# Antibody substitutions against an Acidobacteriota CYTH domain-containing protein

Target protein: MTTSLRAVISAEICAKLKALGYARSNRIRLYGEEYEVVSDPFGKDDGVAVEVTTAKERTPRTLKLPKMILRMVSQSRKAA

Starting antibody Fv: VH: QVQLVQSGGGLVQPGGSLRVSCAASGFIDNHYPMDWVRQAPGKGFEWVGRSLLVPNKYTTEYAASVRGRFTISRHTSEDLLYLELNTVKTEDTAVYFCAREPAENAEDDGDGDQFDIWGQGTMVTVSS VL: DIQMTQSPSSVSASVGDRVIITCRASQGISKDLAWYQQKPGRAPRLLIYDASTLQSGVPSRFSGRGSGTEFTLTINSLQPEDFATYYCQQIYLIRWTFGGGTKVEIK

Predicted complex (target, then binder):
Amino acid sequence: MTTSLRAVISAEICAKLKALGYARSNRIRLYGEEYEVVSDPFGKDDGVAVEVTTAKERTPRTLKLPKMILRMVSQSRKAA
Amino acid sequence: QVQLVQSGGGLVQPGGSLRVSCAASGFIDNHYPMDWVRQAPGKGFEWVGRSLLVPNKYTTEYAASVRGRFTISRHTSEDLLYLELNTVKTEDTAVYFCAREPAENAEDDGDGDQFDIWGQGTMVTVSS
Amino acid sequence: DIQMTQSPSSVSASVGDRVIITCRASQGISKDLAWYQQKPGRAPRLLIYDASTLQSGVPSRFSGRGSGTEFTLTINSLQPEDFATYYCQQIYLIRWTFGGGTKVEIK
């Protein structure tokens, strides 16, 4: 049975997401919680995600990013 | 229940300044992209700008018509979104709406970039 | 920026009629289009996103279709509560733009 699979994103997009702070061992704050990023960025559905843990939940889970973040890194060189 | 409640607004003279506010209720969110959109009386909508969290800081984007004059910011509590209108012109007269873009928390719902929750709107009138 | 053009600018229709509203983009936007309903003095309400996906709680008489540059919103069997102005919005580029609106008036 096929389920939702991690999609590979381009190395350029991955590098831009990491430069924004979505990189292994970085801590990010979201939804009132602090997360530790434990994977490289990857594609999920039509967006991007990372795997994360929290202080209270050490089992990794997928954290989907707003689709606008993908659009922003994909279009970051566009003129105004 | 999830809502955006706006406050501020009113009359301001050309060249003046004004701040409008948007308070989130029913969700805690420093992850959701938040936007300002305006509607001049009897007209359609113009996107004004966006505040988006990238790890531990907010980045902003603005429409060309307001860049350099308007500032979008968020409170440290992350429940408040502000629009500061500076050096206002009569063409800035409009109802200003805050709006939320969808985010991750609904695994299979609200994944797009569209506005799923709007504030009630705040009138700003720029008149001599 | 991407220009969004709606037509017609207004339409008069009776309860039970089928109403079709068209939105055209100045360049291809894939399916990155949303439709909103706005009643006087109120905030807009999302109806459809991704060109054809109905927002939760929106009646099934609303439907959307299209891709690329041409999109339609259809209201099957117009109801009294559908009297409103409808707007399309492209979400393809990071600077979003809206159509000029279509006012649906009950005859």
């Amino acid at each position: 049975m096929t389920t939702s699979l991690r999609a590979v994103i381009s190395a350029e997009i991955c590098a831009k997401l990491k430069a924004l702070g979505y990189a292994r061992s970085n801590r990010i704050r979201l939804y009132g919680e602090e997360y530790e990023v434990v994977s490289d960025p990857f594609g999920k559905d039509d967006g991007v995600a990372v795997e994360v843990t929290t202080a209270k939940e050490r089992t990794p889970r997928t954290l989907k990013l707003p689709k606008m973040i993908l659009r922003m890194v994909s279009q970051s060189r566009k003129a105004a | 229940q999830v809502q955006l409640v706006q406050s501020g607004g009113g009359l301001v003279q050309p060249g003046g300044s004004l701040r409008v506010s948007c308070a989130a209720s029913g969700f805690i969110d420093n992850h959701y992209p938040m936007d300002w959109v305006r509607q001049a009386p009897g007209k359609g909508f113009e996107w004004v700008g966006r505040s988006l969290l990238v790890p531990n800081k907010y980045t902003t984007e603005y429409a060309a018509s307001v860049r350099g004059r308007f500032t979008i910011s968020r409170h440290t509590s992350e429940d408040l979104l502000y629009l500061e209108l500076n050096t206002v012109k009569t063409e800035d007269t409009a109802v200003y709406f805050c709006a939320r873009e969808p985010a991750e928390n609904a695994e299979d719902d609200g994944d797009g970039d569209q506005f799923d929750i709007w504030g009630q709107g705040t009138m700003v009138t720029v008149s001599s | 920026d991407i220009q969004m053009t709606q037509s017609p600018s207004s339409v008069s229709a009776s309860v039970g009629d089928r109403v079709i509203i068209t939105c055209r983009a100045s360049q291809g936007i894939s399916k990155d289009l949303a439709w909103y309903q706005q009643k006087p003095g109120r905030a807009p309400r999302l109806l459809i996103y991704d060109a054809s996906t109905l927002q939760s709680g929106v009646p099934s008489r609303f439907s959307g279709r299209g891709s690329g540059t041409e999109f339609t919103l259809t209201i099957n069997s117009l109801q009294p509560e559908d009297f409103a102005t409808y707007y399309c919005q492209q979400i393809y580029l990071i600077r979003w733009t809206f159509g000029g609106g279509t006012k649906v008036e009950i005859k």

The site combines helical residues (L20, K67, M68, I69, R71, M72), a strand (R27 to L30) and loop residues including Y22, Y31, G32, P66 and Q75. Antibody residues are marked HC (heavy chain) or LC (light chain) and numbered sequentially along each chain; unmarked residues are the target's.

All structures and binding effects here are computed, not measured. Each variant is compared with the reference, the best design so far.

## HC R50→H, HC D113→P and LC I94→E

HC R50 contacts M68, HC D113 touches K67 and pairs with R71, and LC I94 lies against M68, R71 and M72, its backbone hydrogen-bonding to Q75. What if all three change?

Result: The variant is a far poorer predicted binder, with no reliable pose. Placing a charge beside the methionines may contribute.

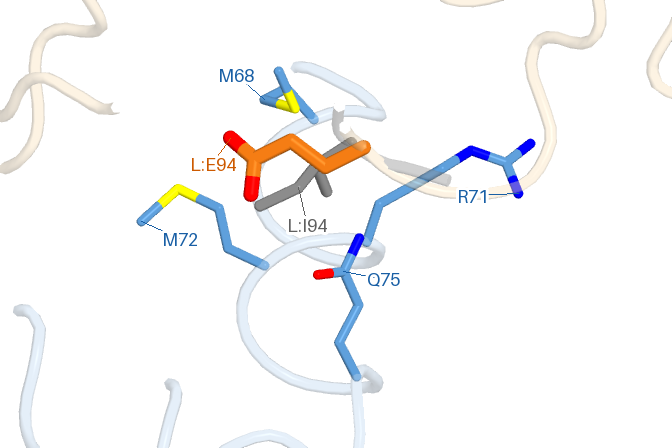
LC I94→E near M68, R71 and M72, with the old side chain gray, the new orange and target residues blue. In every panel, a dashed line is a polar contact in that particular model; the text counts only contacts that most of the models share.

## HC E104→S and LC Y92→Q

HC E104 touches K64 and hydrogen-bonds through its backbone to Y31; the LC Y92 backbone bonds to R71 and Q75. How do smaller polar residues fare?

Result: Binding is predicted to weaken sharply. The pose is uncertain, leaving the cause unclear.

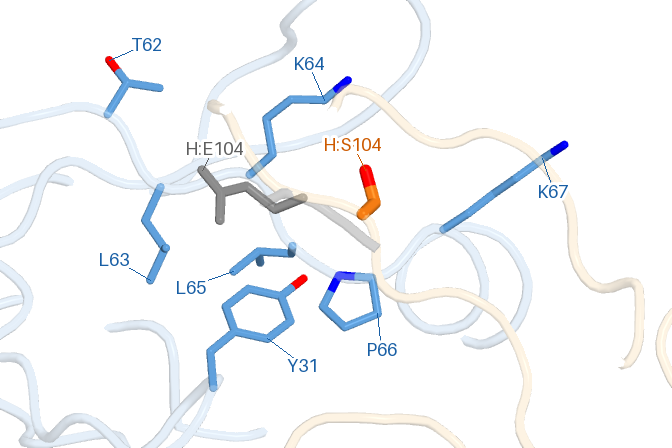
HC E104→S near Y31 and K64.

## HC D113→G and LC K31→N

HC D113 meets K67 and R71, while LC K31 has no steady contact. What does removing both charges do?

Result: The pair is predicted to be strongly deleterious, and no dependable pose emerges. Glycine might loosen CDR-H3, but its effect is not isolated.

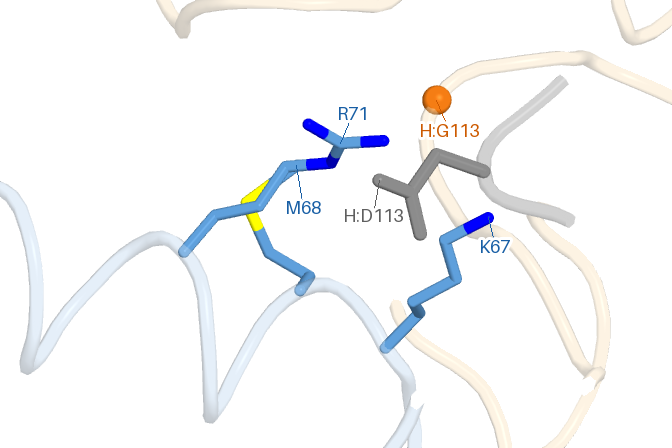
HC D113→G near K67 and R71, overlaid on the earlier pose.

## HC P33→A

This CDR-H1 proline rests on P66. How does alanine compare?

Result: The substitution is predicted to be neutral. That contact disappears, as does HC E104's with K64, so both seem dispensable.

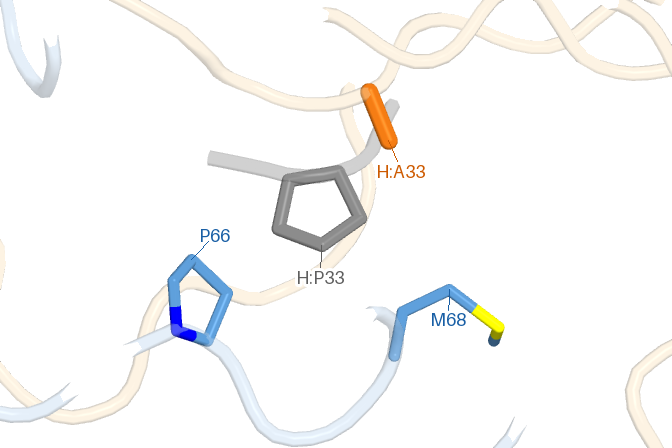
HC P33→A near P66 and M68.

## HC E101→P and HC E107→S

In CDR-H3, HC E101 grazes M68 and HC E107 makes no lasting contact. What follows their replacement?

Result: The variant is less likely to bind, by the model, and its pose is unresolved. Such sparse contacts do not explain the decline.

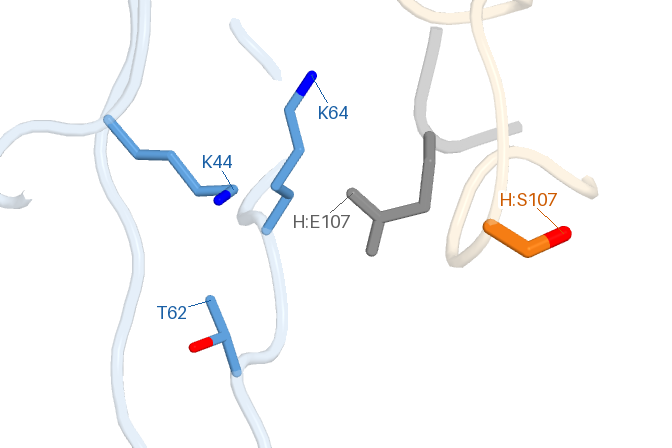
HC E107→S near K44, T62 and K64.

## HC P55→G

This CDR-H2 proline sits against L20, G21, Y22 and I28. What happens with glycine?

Result: The variant is a better predicted binder and becomes the reference. The glycine backbone hydrogen-bonds to Y22 and the R29 backbone, while HC V54 takes over M72 from HC L52. Glycine's flexibility and free amide, which proline lacks, probably help the loop meet the strand.

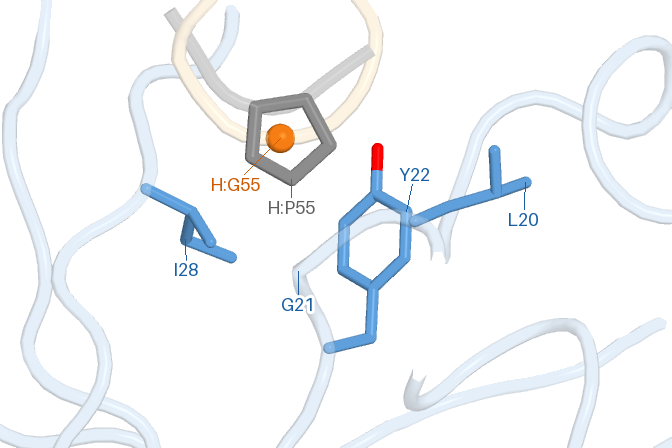
HC P55→G near L20, Y22 and I28.

## HC H31→D

The histidine now lies along R29 to G32, hydrogen-bonding to the G32 backbone. What does an acid do here?

Result: It is predicted to strengthen binding and is kept. Aspartate retains that bond and adds a salt bridge to R29, the likely gain, although HC D113 loses contacts with K67 and M68.

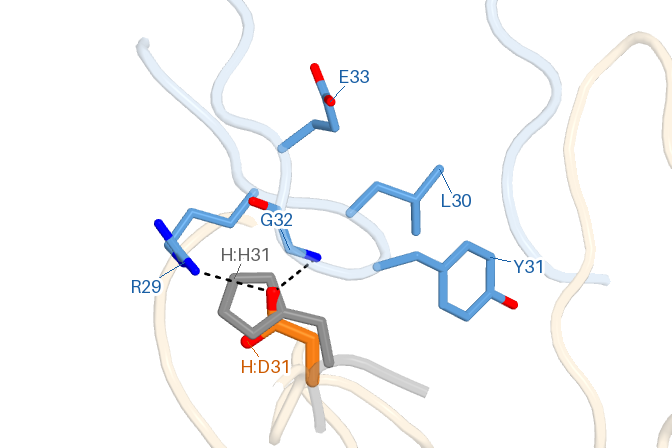
HC H31→D near R29, Y31 and G32.

## HC D31→L, HC P33→E and HC D111→E

HC D31 pairs with R29 and HC D111 with K67; HC P33 now lacks steady contact. How does this combination fare?

Result: It is predicted to be beneficial, and all three carry forward. Both salt bridges vanish, and HC E33 only brushes M68. However, HC D29 bonds backbone to backbone with G32, HC Y32 reaches P66 and HC L52 meets I69. The benefit may come from this resettling of neighbours.

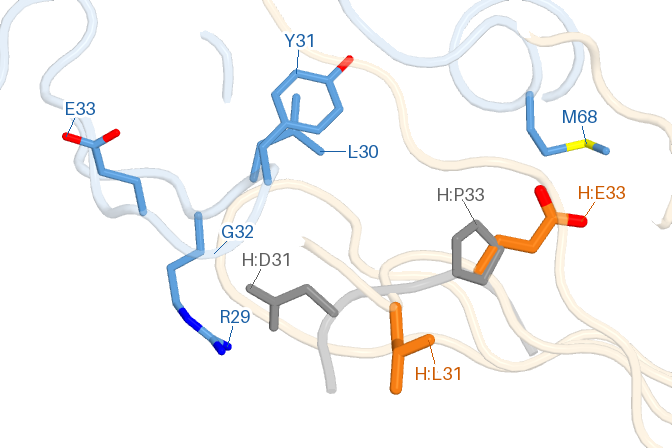
HC D31→L and HC P33→E near R29, Y31 and M68.

## HC E104→L

The glutamate leans on Y31. What about a hydrophobic side chain?

Result: Predicted binding is essentially unchanged, and the reference stays. Leucine touches Y31 and P66, suggesting the charge is unnecessary here.

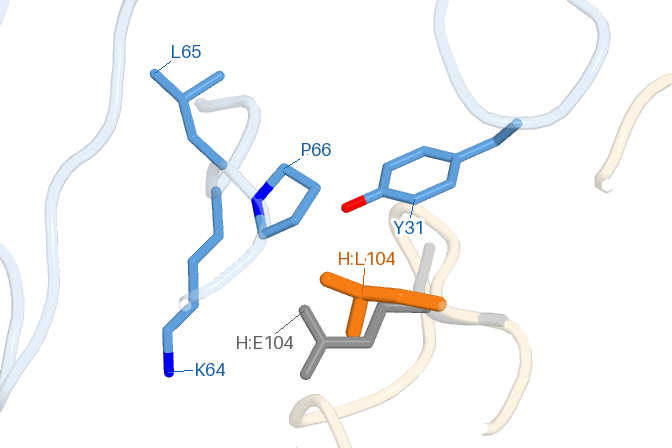
HC E104→L near Y31 and P66.

## HC L52→E

This CDR-H2 leucine nestles against M68 and I69. How does glutamate compare?

Result: The variant is much less likely to bind, by the model, and has no trustworthy pose. Burying a carboxylate against these nonpolar side chains is probably costly.

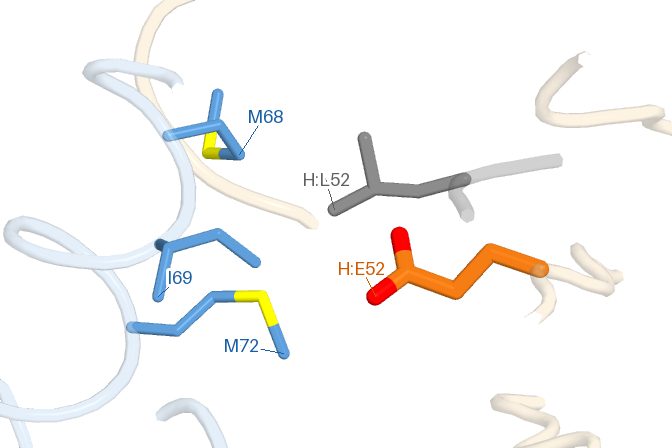
HC L52→E near M68, I69 and M72.

## HC D113→E

The aspartate forms a salt bridge with R71. What does a longer acid do?

Result: The predicted effect is neutral, so aspartate stays. Glutamate loses steady target contact while HC D29 gains packing on G32; the bridge appears expendable in this reference.

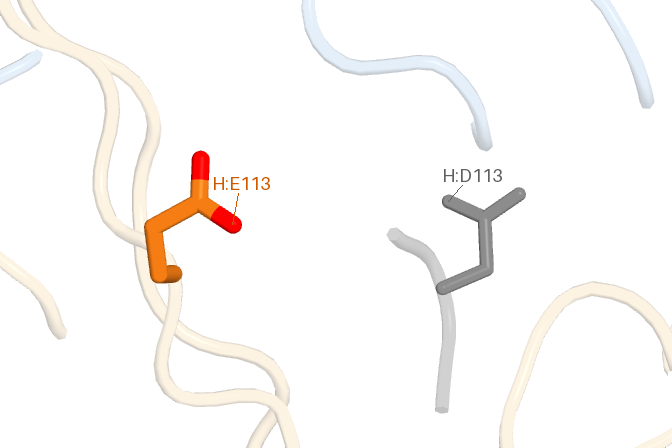
HC D113→E, with the old binder overlaid on the new pose and no target residue close enough to draw.

## LC Y92→N and LC L93→S

In CDR-L3, the LC Y92 backbone bonds to Q75, and LC L93 lies against that residue. What if both shrink?

Result: This better predicted binder becomes the reference. The backbone bond survives, serine only skims Q75, and LC W96 eases off M68. HC E101 gains a salt bridge to R71, which may explain the improvement.

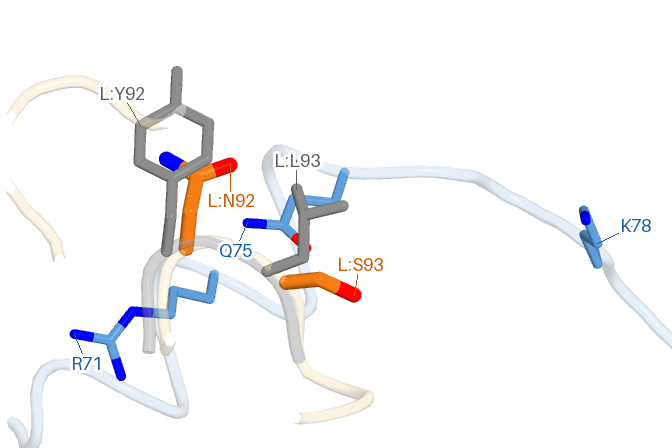
LC Y92→N and LC L93→S near R71 and Q75.

## HC L31→D, HC A106→E and LC W96→T

HC L31 has no steady contact, HC A106 touches Y31, and LC W96 grazes M68. What do polar replacements bring?

Result: They are predicted to weaken binding greatly. HC D31 pairs with R29 again and HC E106 reaches K44 and K64, but LC T96 has no stable contact. The pose shifts, pulling HC Y32 off L30 and P66 and HC L52 off I69, which probably outweighs the gains.

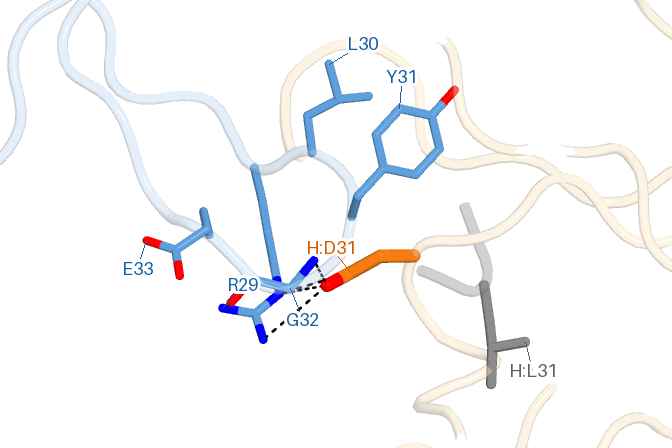
HC L31→D near R29, Y31 and G32, with the old binder overlaid on the new pose.

## HC L31→D, LC I91→T and LC I94→V

HC L31 holds no contact, LC I91 packs against and backbone-bonds to R71, and LC I94 covers M68, R71 and M72. How do aspartate and two smaller residues fare?

Result: The variant is a poorer predicted binder. Valine preserves its contacts, threonine keeps only the backbone bond, and aspartate pairs with R29. The pose moves again, with the same, probably costly, HC Y32 and HC L52 losses.

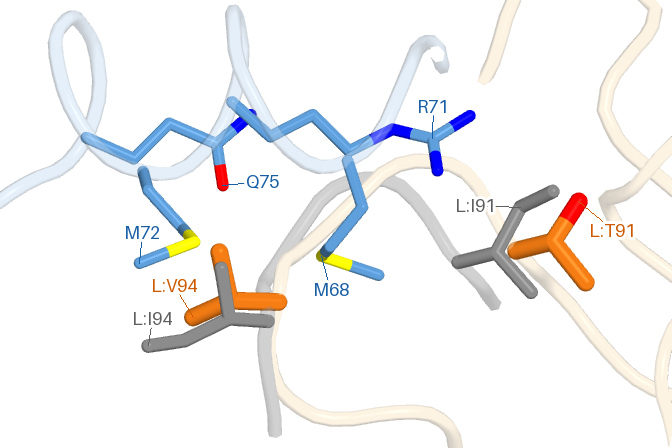
LC I94→V and LC I91→T near M68, R71 and M72.

## HC G55→W and HC E107→W

HC G55 bonds through its backbone to Y22 and R29; HC E107 brushes Y31. What do two tryptophans do?

Result: The model rates binding far less likely. HC W55 spreads over Y22, R27 and I28, and HC W107 finds a patch around Y35 and L63. Their bulk seems to displace the antibody, costing the R29 backbone bond and HC L52's contact with I69.

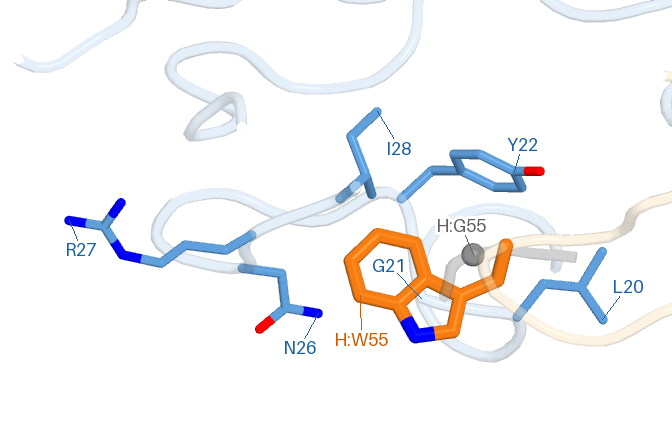
HC G55→W near Y22, R27 and I28.

## HC L31→D and HC A106→E

HC L31 lacks a steady partner, and HC A106 rests on Y31. What do the two acids do on their own?

Result: The pair is predicted to be deleterious. The R29 bridge returns and HC E106 just reaches K64, but the pose shifts and HC Y32 again leaves L30 and P66. The decline is milder than with LC W96→T included, suggesting that tryptophan matters despite its light contact.

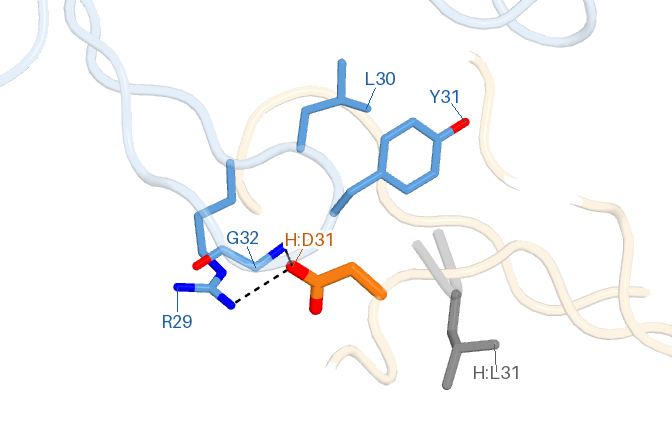
HC L31→D near R29, Y31 and G32.

## What the predictions favor

The best design carries HC H31→L, HC P33→E, HC P55→G, HC D111→E, LC Y92→N and LC L93→S. It is a far better predicted binder than the start, with a confidently modelled interface.

Final sequence: VH: QVQLVQSGGGLVQPGGSLRVSCAASGFIDNLYEMDWVRQAPGKGFEWVGRSLLVGNKYTTEYAASVRGRFTISRHTSEDLLYLELNTVKTEDTAVYFCAREPAENAEDDGEGDQFDIWGQGTMVTVSS VL: DIQMTQSPSSVSASVGDRVIITCRASQGISKDLAWYQQKPGRAPRLLIYDASTLQSGVPSRFSGRGSGTEFTLTINSLQPEDFATYYCQQINSIRWTFGGGTKVEIK

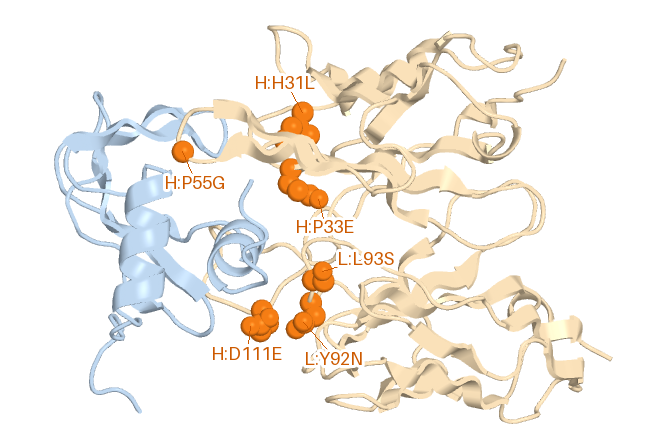
The final complex, target pale blue and binder pale orange, with changed side chains as orange spheres.

The predictions favor nonpolar side chains at HC L52, HC V54 and LC I94, covering M68, I69 and M72, and glycine at HC 55 for backbone bonds to Y22 and R29. The aromatic HC Y32 spans L30, Y31 and P66, while the CDR-L3 backbone holds R71 and Q75. The acids HC E101 and framework HC E78 pair with R71 and R29, respectively.

They disfavor charge at HC 52, paired tryptophans at HC 55 and HC 107, and probably shrinking LC W96. Salt bridges depend on context: HC D31 helps predicted binding early, yet every later variant restoring it, always alongside other substitutions, shifts the pose and fares worse. Avoid trading established packing for an extra charge pair.